Interviewer: How does a nanobody grip a surface rich in methionine, leucine and proline, where much of the hydrogen bonding on offer comes from backbone? That is the problem at this site on a limonene-1,2-epoxide hydrolase domain-containing protein from Actinomycetota.

The target is: MTPLDTVNAFIAAIERNDLDAALTLVSPDCEYDNVPMMKVHGPEAMRGILGPMFARCHEISWPVHRQAAAGNVVFNERTDKFRMDHGWVELPVNGVWEVVDGKITLWRDYFDLQSYLKQFPADNPR

The starting nanobody, numbered sequentially along its chain, is: QVQLQESGGGLVQAGGSLRLSCAASGNIYGLFYMGWYRQAPGKEREFVAAIFQYGYTTYADSVKGRFTISRDNAKNTVYLQMNSLKPEDTAVYYCASGFPVYWGQGTQVTVSS

Predicted starting complex, target first:
């Protein structure tokens, strides 16, 4: 699999709400960096961050609008959408990824923090 | 799993001050983010302030310069110091954590003119 194929397979697993499958594509020392919020390392920490949130999602859609790869580095522009009890949360994201030996070693997301935080919770989510 | 308990709400005169507290317990991964939201009667819940595990803070425009969020990591407790209070600040204030996915029960703040 190319680095691009690996990243897109990870996103596809997330969209199925299959965090176990997604984390099989992650290296033991993977850096997960939500730049405006936090940085953690490894699939156990990533599960602790992502698991509780995804457990509350009824639907996940992360359409990739643009993507490119340069060697082991992948870039994508996407919209991360989550359907939760209070409605849809939609977040434009630029991602930088690194893939070594078929495993993601870096997942770094840049996004506007205030735009994200203002969507939780909406009283009139529909 | 994270449990959040707010305290410090009450009645205060316009121009006064109040300090809210939120004690957190449970899963450490949920504590990288702690924040406050508020909901006035008949309005949507809105973001107020957030603090992150490395001390970065951010505020809604409507409260900048009047409210200060701070954190005591030893107690896993977040504080919201609210100064120069206005009747428009009247709301139930909710503590939040995670992305956020964990919420407290809320504490009432009432600012009389």
């Amino acid at each position: 699999m190319t680095p691009l194929d690996t990243v897109n397979a990870f996103i596809a697993a997330i969209e199925r709400n299959d965090l176990d499958a997604a984390l099989t594509l992650v290296s033991p020392d993977c850096e997960y960096d939500n730049v405006p919020m936090m940085k953690v390392h490894g699939p156990e920490a990533m599960r602790g961050i992502l698991g509780p949130m995804f457990a509350r999602c009824h639907e996940i859609s992360w359409p990739v609008h643009r993507q490119a790869a340069a060697g082991n580095v992948v870039f994508n522009e996407r919209t991360d959408k989550f359907r939760m009890d209070h409605g849809w949360v939609e977040l434009p994201v630029n991602g930088v990824w690194e893939v070594v030996d078929g495993k993601i070693t870096l997942w770094r997301d840049y996004f506007d923090l205030q735009s994200y935080l203002k969507q939780f919770p909406a009283d009139n989510p529909r | 799993q994270v449990q959040l308990q707010e305290s410090g709400g009450g009645l205060v005169q316009a121009g006064g001050s109040l300090r809210l507290s939120c004690a957190a317990s449970g899963n450490i991964y949920g504590l990288f983010y702690m924040g406050w939201y508020r909901q006035a009667p008949g309005k949507e819940r809105e973001f107020v302030a957030a603090i992150f595990q490395y001390g970065y803070t951010t505020y809604a425009d409507s409260v900048k310069g009047r409210f200060t969020i701070s954190r005591d990591n030893a107690k896993n407790t977040v504080y919201l110091q609210m100064n120069s209070l206005k009747p428009e600040d009247t709301a139930v204030y909710y503590c939040a954590s995670g992305f956020p996915v964990y919420w407290g029960q809320g504490t009432q703040v009432t600012v009389s003119s």

Designer: Nonpolar surfaces call for matching shapes, and buried polar groups need partners. All structures and outcomes here are computed, not measured. Each variant is compared with its parent, the best design so far.

Interviewer: Take F99W in CDR3. The phenylalanine lies against target M37, I49, M53 and Y116, with a backbone hydrogen bond to Y116.

Designer: Predicted binding is stronger, and this becomes the parent. Tryptophan keeps those contacts, adds target M38 and L50, and hydrogen-bonds to the I49 backbone. Its larger ring probably fills the space better while supplying a donor that phenylalanine lacks.

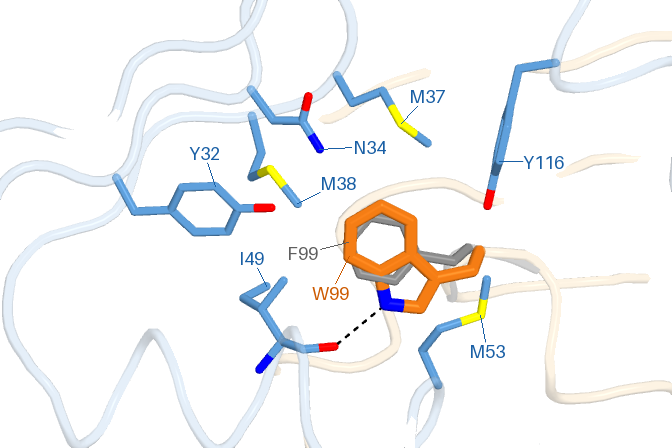
F99W among target M37, M38, I49, M53 and Y116, with the old side chain gray, the new orange and target residues blue. In every panel, a dashed line is a polar contact in that particular model; the discussion ignores those that don't recur across predictions.

Interviewer: What about P100G/Y102D? These CDR3 residues rest on target F120 and P52, respectively.

Designer: The modelled interface deteriorates sharply. Glycine only grazes target Y116, aspartate finds no steady partner, and the pose shifts. Lost ring packing and a looser loop could both contribute.

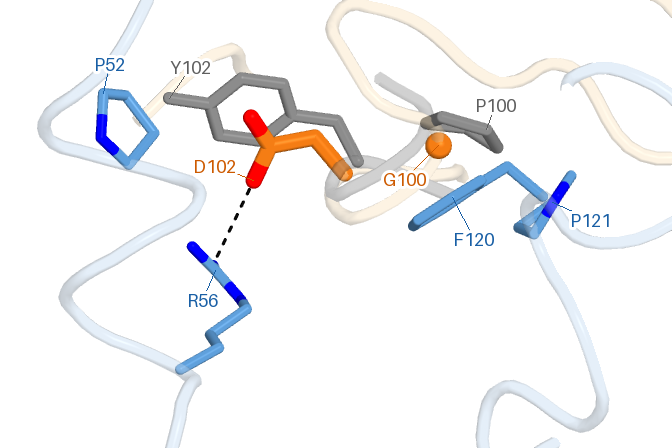
P100G/Y102D near target P52, R56 and F120.

Interviewer: In G30S/Y56R, the CDR1 glycine has no steady contact, and the CDR2 tyrosine leans on target L113.

Designer: The pair is computed to be favorable and is carried forward. Serine brushes target G48 and P52, while arginine hydrogen-bonds to the backbone of target V35 and P36. A long donor plausibly suits those loop carbonyls, though the credit cannot be divided.

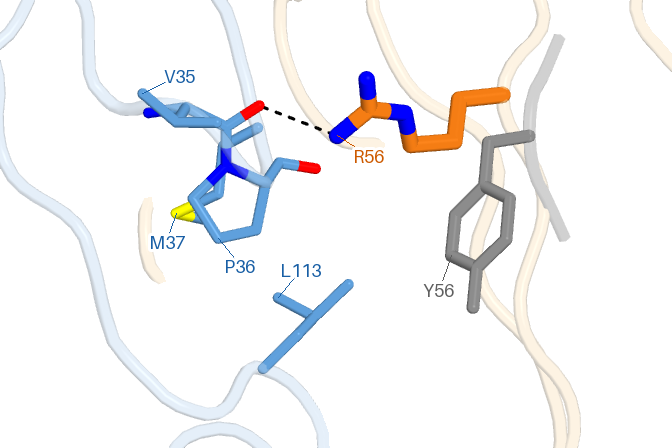
Y56R beside target V35, P36 and L113.

Interviewer: And Q53N/Y102D? The CDR2 glutamine skims target M37, M38 and K39, and the tyrosine covers target P52.

Designer: It ranks far worse. No reliable pose emerges, so contacts cannot explain the result, although Y102D is shared with an earlier setback.

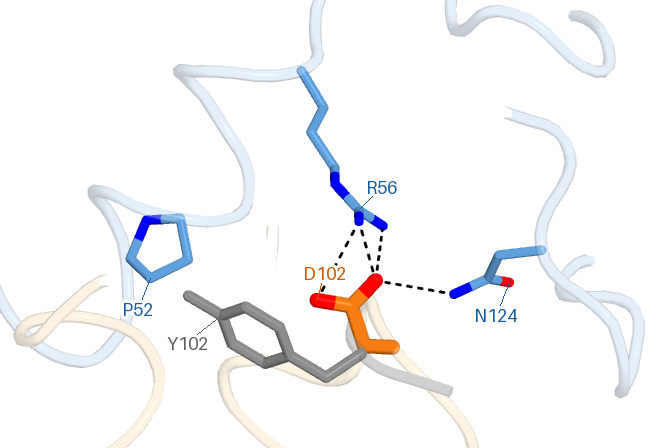
Y102D near target P52, R56 and N124.

Interviewer: T58D replaces a CDR2 threonine that touches target L113 and hydrogen-bonds to Q114.

Designer: That is predicted to be harmful. Aspartate holds neither contact, and the binder shifts, pulling its F32 off target M37 and I49. A carboxylate is probably a poor substitute for a hydroxyl and methyl beside a leucine.

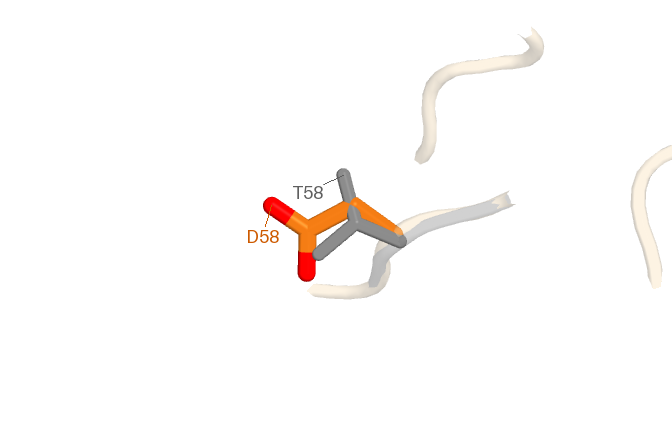
T58D, with the old binder overlaid on the new pose.

Interviewer: How does Y59Q/Y102W fare? Binder Y59 bonds to target Q114 through its backbone, and Y102 sits on target P52.

Designer: Predicted binding is weaker. Both contacts survive, but binder W99 loses target L50 and binder W103 loses target P125. The cost may be indirect, and its source is unclear.

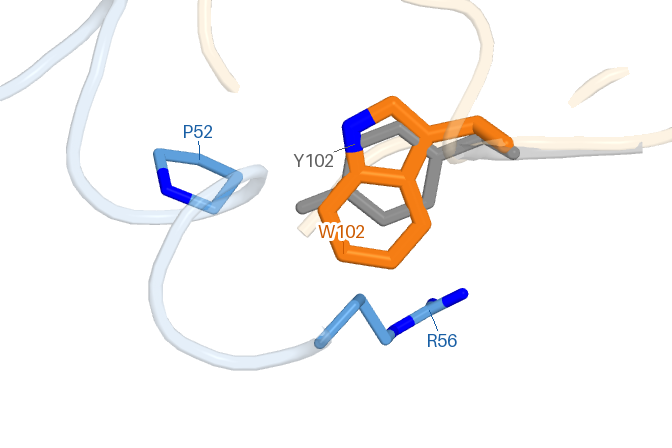
Y102W beside target P52 and R56.

Interviewer: Consider S30A/F52Y. The serine lightly meets target G48 and P52, and the CDR2 phenylalanine contacts target M37 and L113.

Designer: The combination is computed to be highly unfavorable, and its pose is too uncertain to interpret. One hydroxyl goes and another arrives, and either could matter.

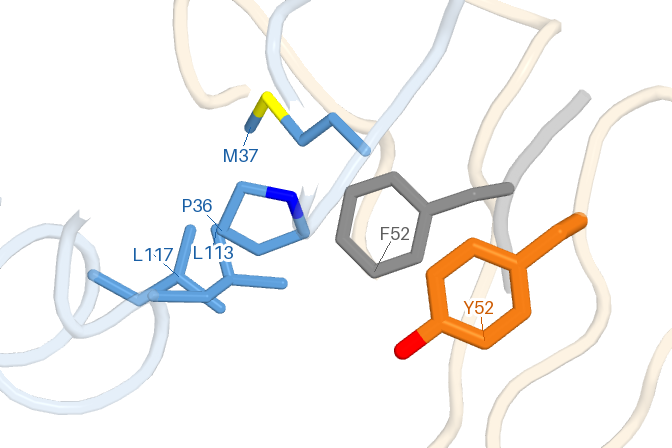
F52Y near target M37, L113 and L117.

Interviewer: What of Y54G/T58D? In CDR2, Y54 just reaches target K39, while T58 engages target L113 and Q114.

Designer: It ranks worse. Neither new residue makes steady contact, and the binder shifts, with contact changes resembling those of T58D alone. The aspartate may be explanation enough.

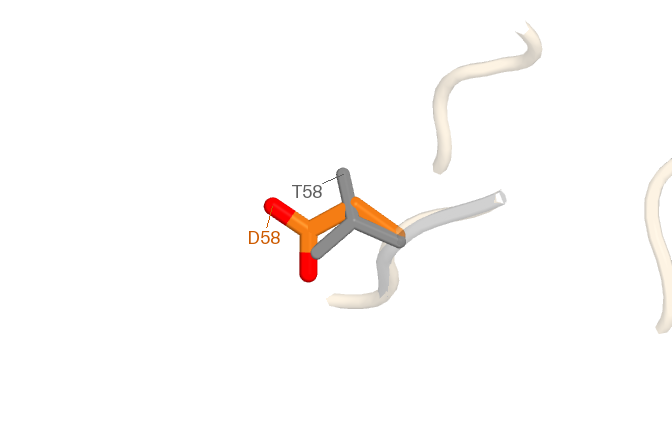
T58D in this variant, with the old binder overlaid on the new pose.

Interviewer: R56F/W99F replaces the arginine bonded to the target's V35 and P36 backbone, and the tryptophan nestled among target M37, M38, I49, L50 and M53.

Designer: Predicted binding is much weaker. F56 merely rests on target P36, and F99 loses target L50 and the I49 hydrogen bond. Neither ring can donate such a bond, which likely matters, consistent with the F99W result.

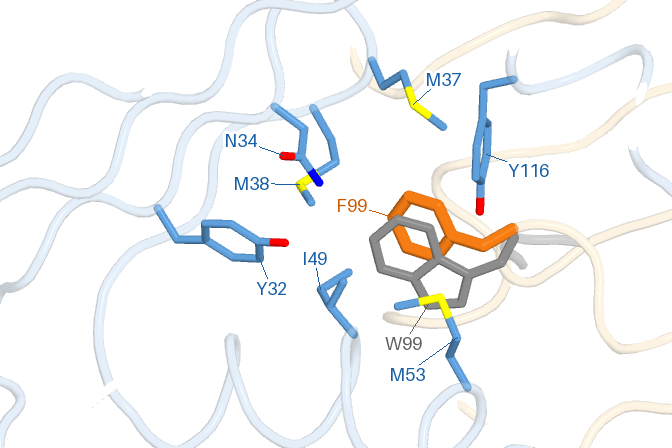
W99F among target M37, M38, I49, M53 and Y116.

Interviewer: Now Y33F/F52L. The CDR1 tyrosine touches target L117, and F52 spans target M37 and L113.

Designer: The modelled interface improves, making this the parent. F33 keeps target L117 and gains M37, while L52 retains only M37. Dropping a hydroxyl and trimming a ring may let them settle together around the methionine, but neither replacement is isolated.

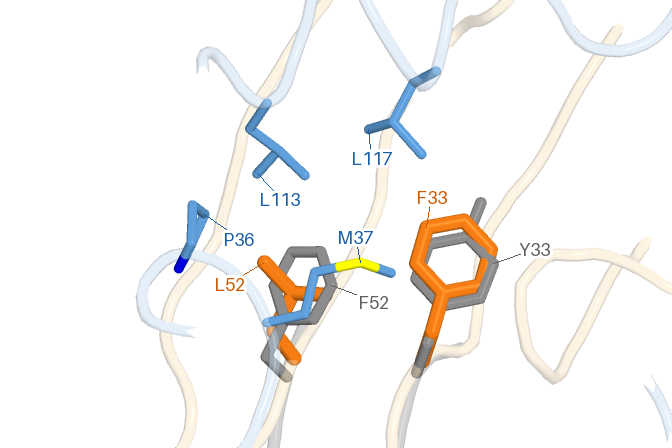
Y33F/F52L around target M37, L113 and L117.

Interviewer: T58V/P100H changes the threonine at target L113 and Q114, and the proline on target F120.

Designer: This is predicted to be very harmful. Histidine contacts target Y116 and F120, but valine cannot make threonine's hydrogen bond, and binder Y59 loses its own bond to target Q114. Releasing that anchor may outweigh the added packing.

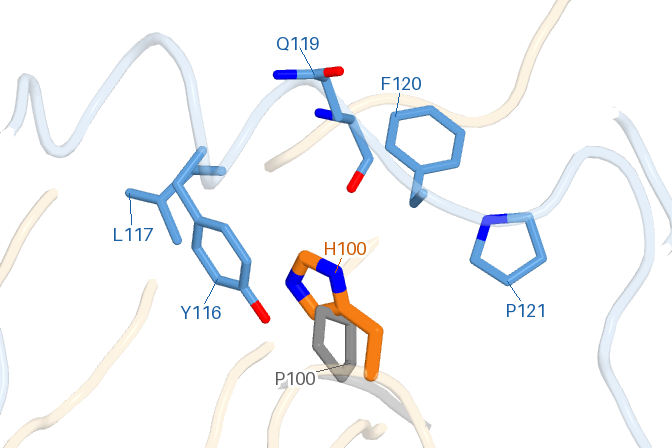
P100H near target Y116, L117 and F120.

Interviewer: And S30L/T58P, where serine grazes target G48 and P52 and threonine holds target L113 and Q114?

Designer: The variant ranks worse. Leucine lands on target P52, which binder Y102 loses, and proline makes only faint contacts. Again, the missing Q114 hydrogen bond is a plausible cost.

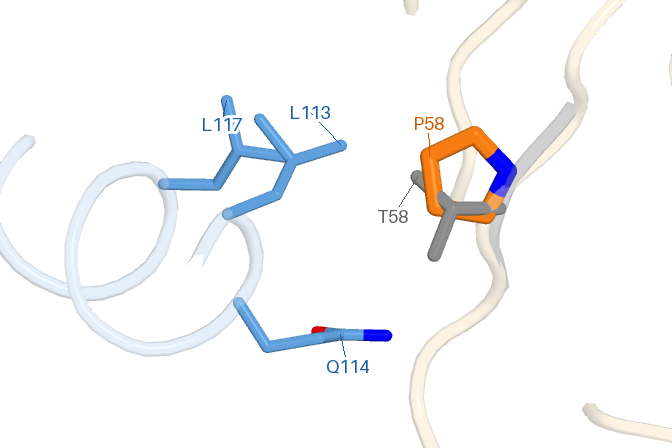
T58P beside target L113, Q114 and L117.

Interviewer: Y29W/G98Y enlarges a CDR1 tyrosine lying on target A45 and G48, and a CDR3 glycine scarcely touching target M37.

Designer: The modelled interface deteriorates greatly. W29 adds a bond to the target's G48 backbone and Y98 reaches target L117, but binder F32, R56 and W99 all lose contacts. The extra bulk seems to displace its neighbors.

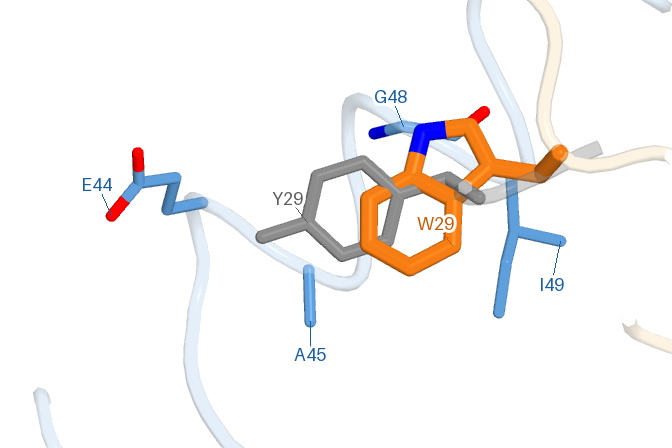
Y29W against target A45, G48 and I49.

Interviewer: What happens with L52Y alone? The leucine contacts target M37.

Designer: Predicted binding is far weaker. Tyrosine keeps target M37 and adds L113, while binder Y37 loses target F120. The contacts hardly explain so large a drop. Since phenylalanine is accommodated in earlier parents, and both tyrosine variants fare badly, the hydroxyl may suit this nonpolar spot poorly.

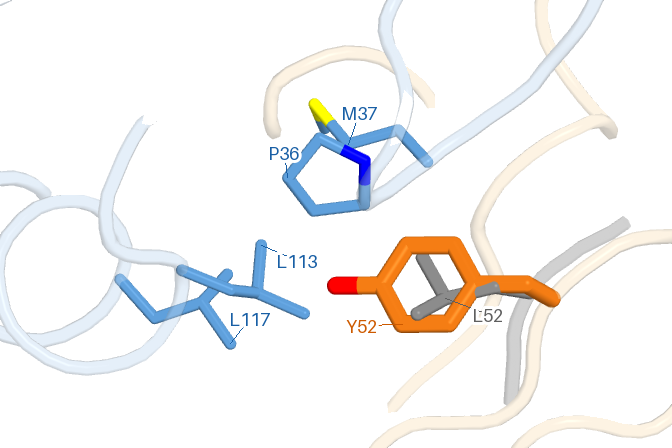
L52Y near target M37, L113 and L117.

Interviewer: R56H/Y102L replaces the arginine bonded to the target's P36 backbone and the tyrosine on target P52.

Designer: It ranks much worse. The pose moves, histidine meets target V40 instead, and leucine has no steady partner. Both shorter side chains may fall short of their former contacts.

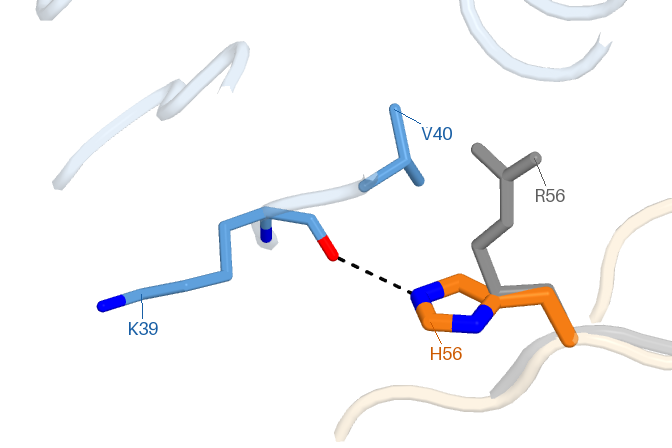
R56H near target K39 and V40, with the old binder overlaid on the new pose.

Interviewer: And G98V, at the glycine just brushing target M37?

Designer: It is computed to be strongly unfavorable. Valine contacts target L117 and makes a backbone bond to Y116, but binder F32 leaves target M37 and binder Y37 leaves target F120. As with tyrosine here, a side chain appears to disturb the surrounding fit.

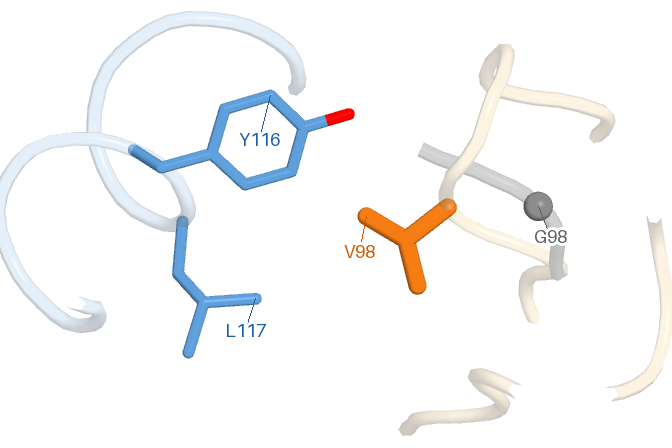
G98V near target Y116 and L117, with the old binder overlaid on the new pose.

Interviewer: Which design comes out best overall?

Designer: The one carrying G30S/Y33F/F52L/Y56R/F99W. It ranks far better than the start, with a confidently predicted interface.

Its sequence is: QVQLQESGGGLVQAGGSLRLSCAASGNIYSLFFMGWYRQAPGKEREFVAAILQYGRTTYADSVKGRFTISRDNAKNTVYLQMNSLKPEDTAVYYCASGWPVYWGQGTQVTVSS

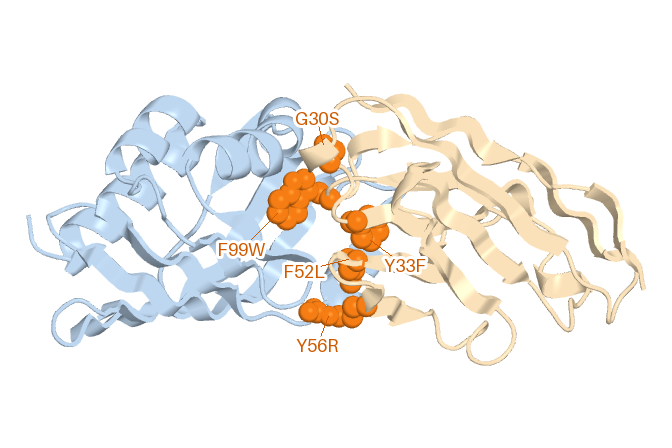
The final complex, with the target pale blue, the binder pale orange and changed side chains as orange spheres.

Interviewer: So what does this target want from a binder?

Designer: The predictions favor a nonpolar center secured by well-placed hydrogen bonds. On the binder, the clearest preferences are tryptophan at 99, filling the methionine-lined patch and bonding to the target's I49 backbone, threonine at 58 for target Q114, and glycine at 98.

Paired replacements suggest nonpolar F33 and L52 around target M37, arginine at 56 for the target's loop backbone, and P100 and Y102 against target F120 and P52. Binder Y29, F32 and framework Y37, F47 and W103 supply further aromatic packing, though their individual worth is not established.

The predictions argue against tyrosine at binder position 52, aspartate at 58 and bulk at 98, and less directly against aspartate at 102. They also warn against gaining a contact at the expense of those around it.